# Fitting a nanobody to the helix and loop of ThiS

A glutamate sits on a helix of the thiamine biosynthesis protein ThiS from Nocardiopsis, with a short strand and a loop close by. That patch is the site for a 114-residue nanobody. Nothing here has been made or assayed: structures and outcomes alike are computed.

Target sequence: MRVTVHLPGLLRADAGGAAHIPVEVSDGTGLGGVLDELTTRHPGLDRRIRDEQGRLRRYVNVFVNGDECRAIGGLAATVPEGADVRLLPSVAGG

Starting nanobody: QVQLVESGGGLVQVGGSLRLSCVVSGSISGFGLMGWYRQAPGKRREMVADISYSGYTDYAGSVKGRFTISRDNAKKTSYLQMNNVKPEDTGVYYCRLRYGGVYWGQGTQVTVSS

In silico complex, binder last:
Amino acid sequence: MRVTVHLPGLLRADAGGAAHIPVEVSDGTGLGGVLDELTTRHPGLDRRIRDEQGRLRRYVNVFVNGDECRAIGGLAATVPEGADVRLLPSVAGG
Amino acid sequence: QVQLVESGGGLVQVGGSLRLSCVVSGSISGFGLMGWYRQAPGKRREMVADISYSGYTDYAGSVKGRFTISRDNAKKTSYLQMNNVKPEDTGVYYCRLRYGGVYWGQGTQVTVSS
Repeated sequence: MRVTVHLPGLLRADAGGAAHIPVEVSDGTGLGGVLDELTTRHPGLDRRIRDEQGRLRRYVNVFVNGDECRAIGGLAATVPEGADVRLLPSVAGG
Repeated sequence: QVQLVESGGGLVQVGGSLRLSCVVSGSISGFGLMGWYRQAPGKRREMVADISYSGYTDYAGSVKGRFTISRDNAKKTSYLQMNNVKPEDTGVYYCRLRYGGVYWGQGTQVTVSS
């Protein structure tokens, strides 16, 4: 299945300047698998997005078709075919 | 039940080559990130190579240019081609799958002899 990841300006340098990244994963892949595909392609993004235990950093917000992922299962959140996955990190210290 | 089965480990001379294989079997609904990790005696298990579902790769700096990871999604298999091996490559090599959860193989020994 295909999804599109949308990067905020602060993360684009770690993805070669890309604002929108198409990602191909197997059917039934959750948000964690989408991020695995993304961060294997762009390794510099992983430490910006997830901690050493593979959890989303507290100041990183991820939306799946407009739903904030922590409200719908976090990294286990269902990602439908053709979804828009938006990353919005906080730049404020908190 | 998901199982990862490594093969291809063994003894190899310095500067030689070895090819590791990992086959995923069992009932999983899809397929995700595959990788190879290794652990030498007295050291932490470390990443060697990852390959994403669509084929993007990432390598540890110590193996870049010498090792190549590949995959065959139809066979649910990953491969690690180890070229120009060095004594520091000695260790137990583990196959890893991330799909929903994390799955590990039992490991295969690679020993580089001088």

Numbering runs sequentially along each chain, without an antibody scheme. Every round mutates the incumbent, meaning the best design so far.

At the start, the nanobody's CDR2 loop surrounds that glutamate, Glu37, with hydrogen bonds from Ser52, Tyr53 and Ser54. Its CDR1 reaches the target's Ser26 and helix, while Arg98 in CDR3 forms a salt bridge with the target's Asp36.

## The helix face and its neighbors

Round 1 tries Y56W+Y99T, a stronger predicted hit than the starting design. In CDR2, Tyr56 lies against the target's Thr40 and Arg41 and hydrogen-bonds to the arginine. Tryptophan gives up that bond but covers both residues, and its broader ring plausibly suits their methyl and methylene groups. In CDR3, Thr99 drops the tyrosine's contacts with the target's Asp27 backbone and Thr29. The binder's Leu33 and Asp58 also loosen from the target's Asp36 and Pro43, respectively. The contacts alone don't explain the gain, and both mutations carry forward.

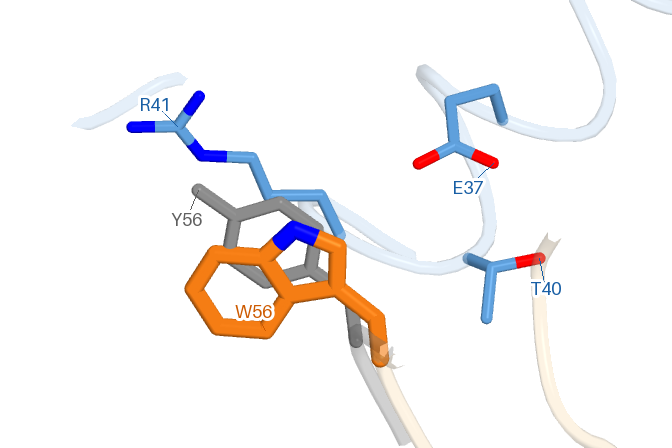
Y56W beside target Glu37, Thr40 and Arg41, with the old side chain gray, the new one orange and target residues blue. Dashes in these pictures mark polar contacts in a single prediction; a bond that most other predictions lack is treated as absent in the text.

Round 2 brings S29L+L33V+S54D, by the model's reckoning a far weaker binder than the incumbent. No reliable docking emerges. Ser29 and Leu33 in CDR1 only graze the target, whereas Ser54 hydrogen-bonds to Glu37 through both backbone and side chain. An aspartate there would face another negative charge, making it the likeliest culprit.

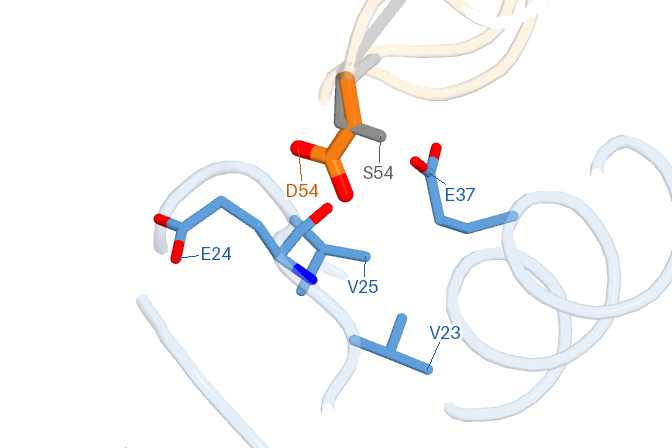
S54D overlaid on the earlier pose, near target Glu24, Val25 and Glu37.

In round 3, F31L+L33A+W56F sharply decreases predicted affinity. The variant cannot be placed with confidence. Phe31 bonds to the target's Ser26 through its backbone, which leucine could also do. Shrinking both Leu33 and Trp56 may leave the target's Thr40 poorly covered.

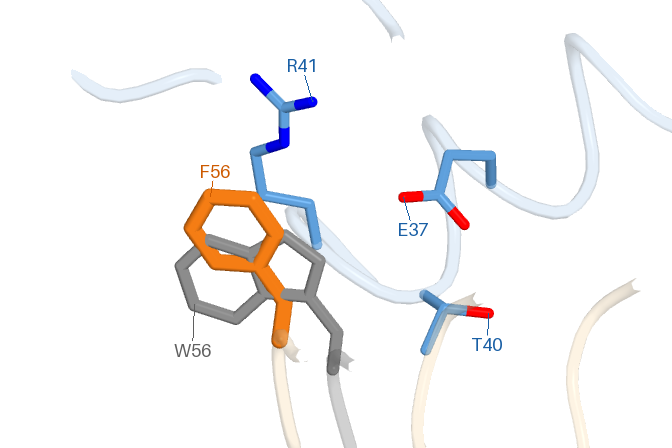
W56F with target Glu37, Thr40 and Arg41.

Round 4's Y53R+S54F+W56E complex is modelled as binding far less tightly than the incumbent. Its arrangement is uncertain. The mutations remove Tyr53's ring from the target's Glu24, Val25 and Ser26, Ser54's hydroxyl from Glu37, and Trp56's ring from the helix. Any attraction between the new charges and the target apparently fails to compensate.

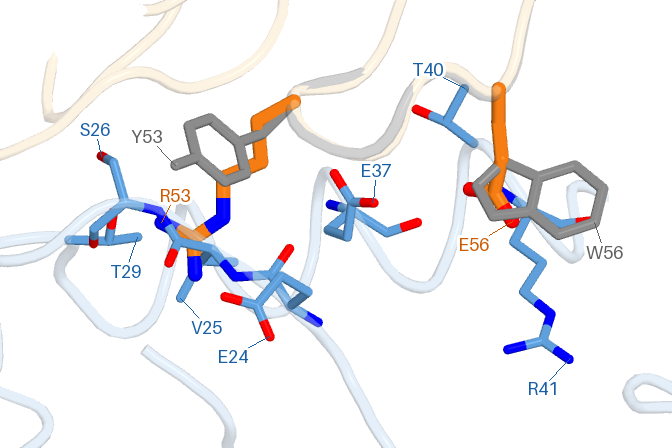
Y53R and W56E laid onto the earlier pose, with target Glu24 to Ser26, Glu37, Thr40 and Arg41.

Round 5 tests F31R+S54D, and computed affinity falls steeply. The model settles on no trustworthy complex. Arginine could in principle keep Phe31's backbone bond, so suspicion again falls on an aspartate facing the target's Glu37, though neither mutation is isolated.

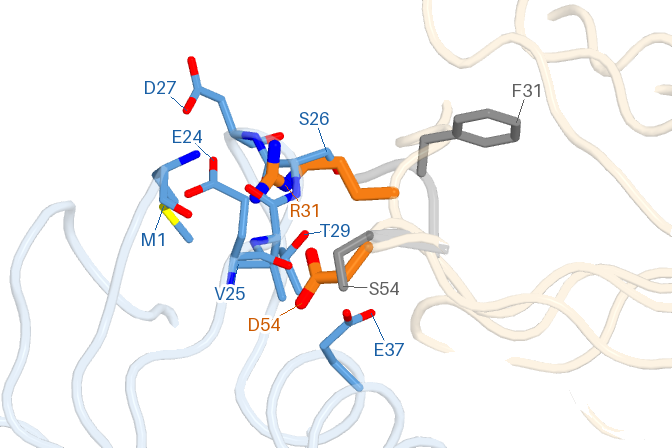
S54D and F31R superimposed on the earlier pose, near target Ser26, Asp27 and Glu37.

Round 6 makes W56D alone, predicted to be a much poorer binder. This single mutation is enough to leave the docking unresolved. Aspartate might seem a natural partner for the target's Arg41, but it is short and costly to strip of water. The inference is that broad coverage of Thr40 and Arg41 matters more than an opposite charge.

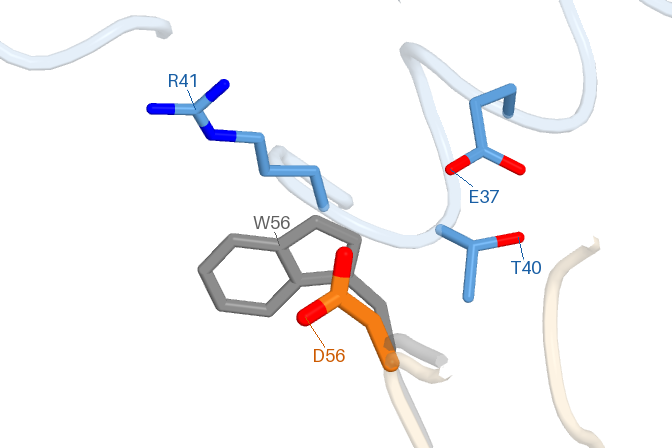
W56D placed on the earlier pose, beside target Glu37, Thr40 and Arg41.

Round 7 pairs L33A+W56Y, giving a far weaker predicted hit. Tyr56 touches the target's Arg41 but misses Thr40, which Ala33 now contacts, and Ser52 no longer presses against Glu37. CDR3 gains contacts: Arg98 rests on the target's Asp36 and forms a salt bridge with Asp46, while Gly100's backbone bonds to Asp36. The binder seems to have shifted at CDR2's expense. Since the starting design also has Tyr56, the alanine may well contribute.

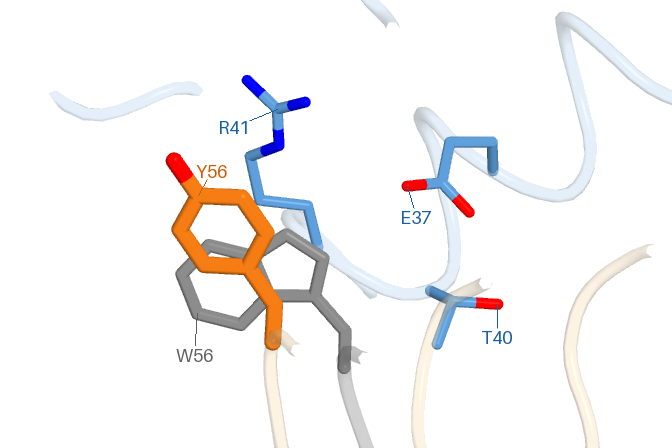
W56Y alongside target Glu37, Thr40 and Arg41.

## Around Glu37 and along the helix

Round 8 introduces S29N+S54Y+W56I, which the model rates as binding much more weakly. It finds no convincing fit. Ser29 has little contact to lose, but tyrosine may be too bulky for Ser54's place against the target's Glu37, and isoleucine lacks Trp56's flat face.

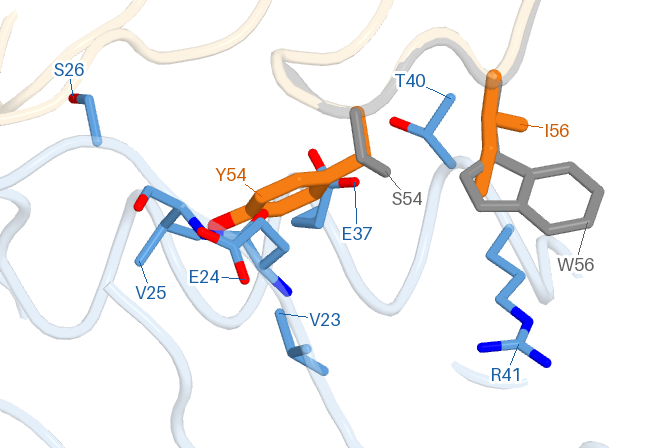
S54Y and W56I overlaid on the earlier pose, near target Val25, Glu37, Thr40 and Arg41.

Round 9's S52K+Y53I+S54R greatly lowers expected affinity. The binder's placement becomes unreliable, and all the original residues hydrogen-bond to the target's Glu37. Lysine and arginine complement its charge, but probably cannot fit where small serines do. Isoleucine also removes the ring lying along the target's strand.

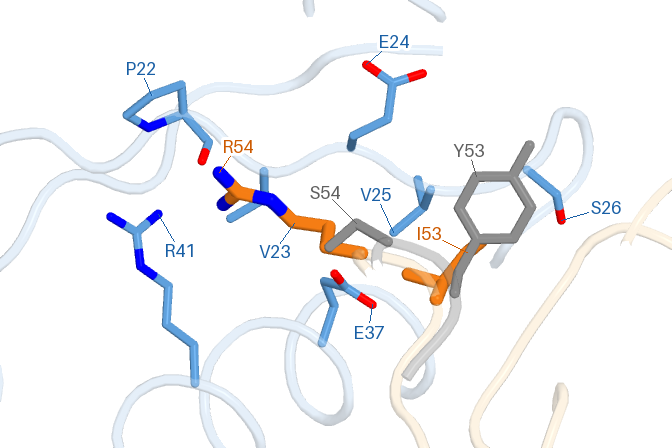
Y53I and S54R laid onto the earlier pose, with target Glu24 to Ser26 and Glu37.

With D58N in round 10, the complex is predicted to bind more tightly than the incumbent. Asp58, on the flank of CDR2, has no steady partner, whereas asparagine hydrogen-bonds to the backbone of the target's Thr40. Its amide can donate to a carbonyl oxygen, which a charged aspartate cannot, and that may explain the gain. The binder's Arg98 also settles against Asp36. D58N joins the incumbent.

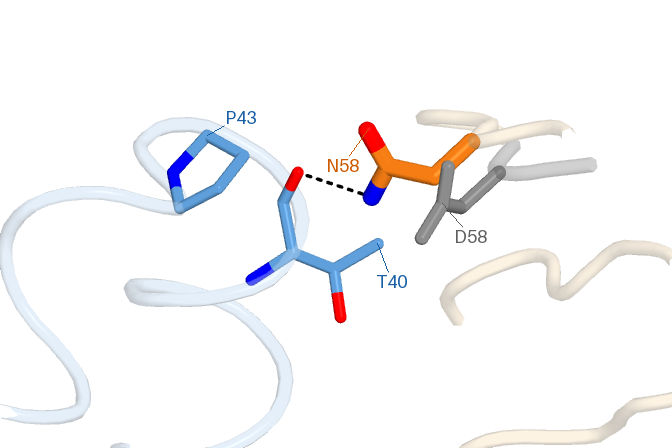
D58N near target Thr40 and Pro43.

## The strand and the charged edge

Round 11 tries Y53W, and predicted affinity roughly matches the incumbent's. Like tyrosine, tryptophan lies along the target's Glu24, Val25 and Ser26 and keeps the backbone bond to Glu37. Either ring appears to cover this stretch adequately, so Tyr53 stays.

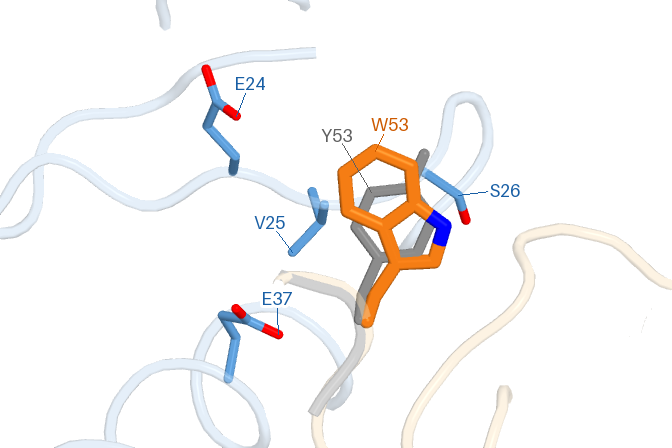
Y53W with target Glu24, Val25, Ser26 and Glu37.

Round 12 tests R98Y, expected to be a far poorer binder. Tyrosine still touches the target's Asp36 but cannot form arginine's salt bridge. The mutation also removes a positive charge from near the target's Arg50, yet any relief seems outweighed by the lost ion pair.

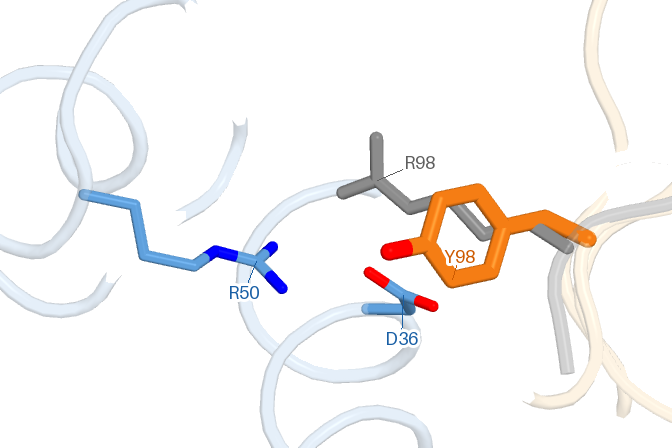
R98Y near target Asp36 and Arg50.

In round 13, L33V+Y53S+S54G is a much weaker hit in the prediction. The model cannot confidently dock it. Every side chain shrinks: Leu33 against the target's Thr40, Tyr53 along the strand, and Ser54, which loses its hydroxyl beside Glu37. Too little complementary surface may remain.

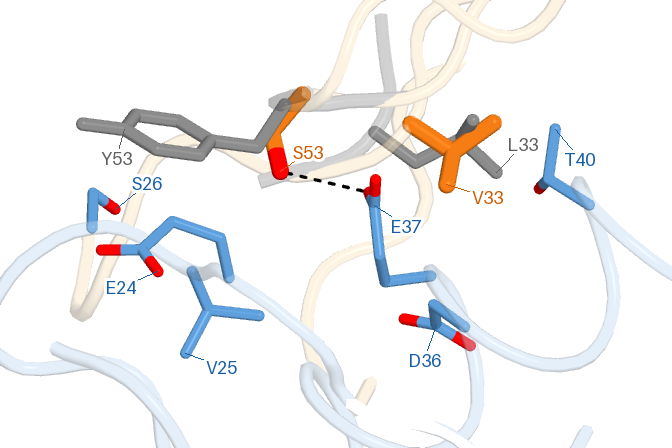
Y53S and L33V with target Glu24 to Ser26, Asp36, Glu37 and Thr40.

## The target's loop and the end of the helix

Round 14 combines G30A+F31Y+N58D, by the model's estimate a far weaker binder. No dependable complex appears. Restoring Asp58 removes the amide that bonds to the target's Thr40, but earlier designs dock with that aspartate, which points toward CDR1. Gly30 skims the target's loop from Ser26 to Thr29, so an added methyl, or Tyr31's hydroxyl next door, might disturb the fit.

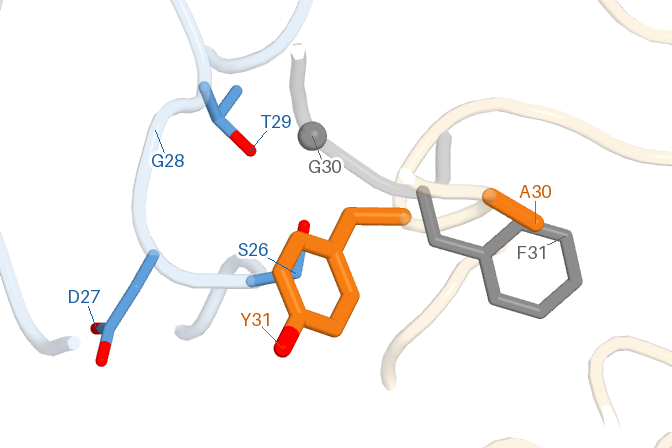
F31Y and G30A superimposed on the earlier pose, beside target Ser26 to Thr29.

Round 15's W56Q+N58V cuts computed affinity heavily. The binding geometry is left in doubt. Glutamine offers no ring to the target's Thr40 and Arg41, and valine's side chain cannot reproduce Asn58's hydrogen bond. Either loss could contribute.

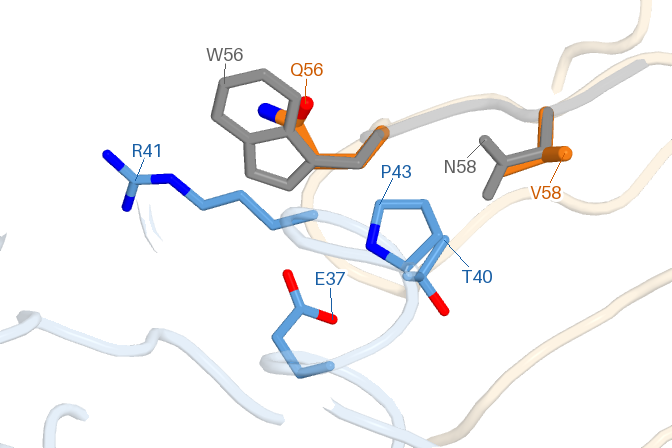
W56Q and N58V with target Glu37, Thr40, Arg41 and Pro43.

Round 16 makes F31L+D50P+T99W, and the modelled complex binds more tightly than the incumbent. Leu31 preserves the backbone bond to the target's Ser26. In CDR2, Pro50 rests on Thr40, which Asp50 only brushes, putting a nonpolar ring in place of a charge. Trp99 spreads over the target's Ser26, Gly28 and Thr29, where threonine has no lasting contact.

Elsewhere, the binder's Leu33 regains Asp36, Asn58 trades its hydrogen bond for contact with Pro43, and Arg98 is no longer close to the target's Arg50. Broader packing plausibly explains the gain, though no single mutation can claim it. All three are kept.

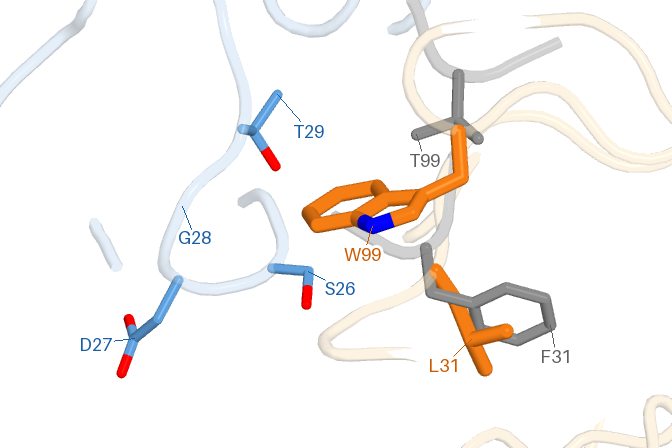
T99W and F31L beside target Ser26, Asp27, Gly28 and Thr29.

## What this surface of ThiS wants

The best design overall comes from round 16 and carries F31L+D50P+Y56W+D58N+Y99W relative to the start. It is predicted to bind far better than the starting nanobody, with a confidently modelled interface.

Best design: QVQLVESGGGLVQVGGSLRLSCVVSGSISGLGLMGWYRQAPGKRREMVAPISYSGWTNYAGSVKGRFTISRDNAKKTSYLQMNNVKPEDTGVYYCRLRWGGVYWGQGTQVTVSS

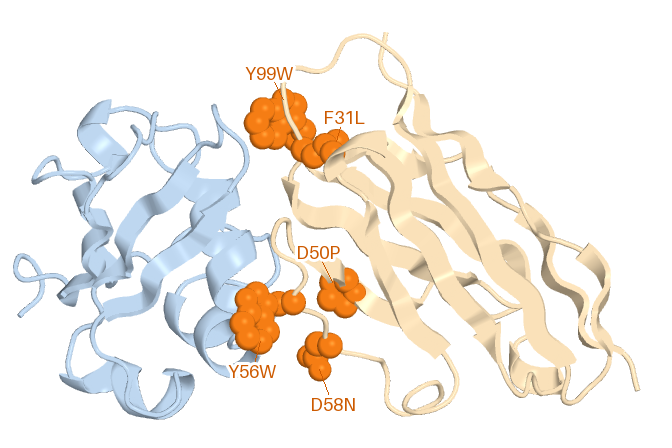
The whole final complex, with the target pale blue, the binder pale orange and side chains that differ from the start as orange spheres.

The predictions favor small hydrogen-bonding residues around the target's Glu37, namely Ser52 and Ser54, although neither is mutated alone. Between them, position 53 takes tyrosine or tryptophan to cover the strand. Along the target's helix, they favor Trp56 over Thr40 and Arg41, Arg98 paired with Asp36, and neutral Asn58 near Pro43.

Leu33 and Pro50 against Thr40, and Trp99 across the target's loop, complete the favored combination, though their individual value is unresolved. Position 31 contributes through its backbone, with either phenylalanine or leucine.

The clearest things to avoid are aspartate at 56 and trading Arg98's charge for a tyrosine ring. Variants that put charge or bulk at 54, or shorten Leu33, also fare badly in the predictions, always alongside other mutations.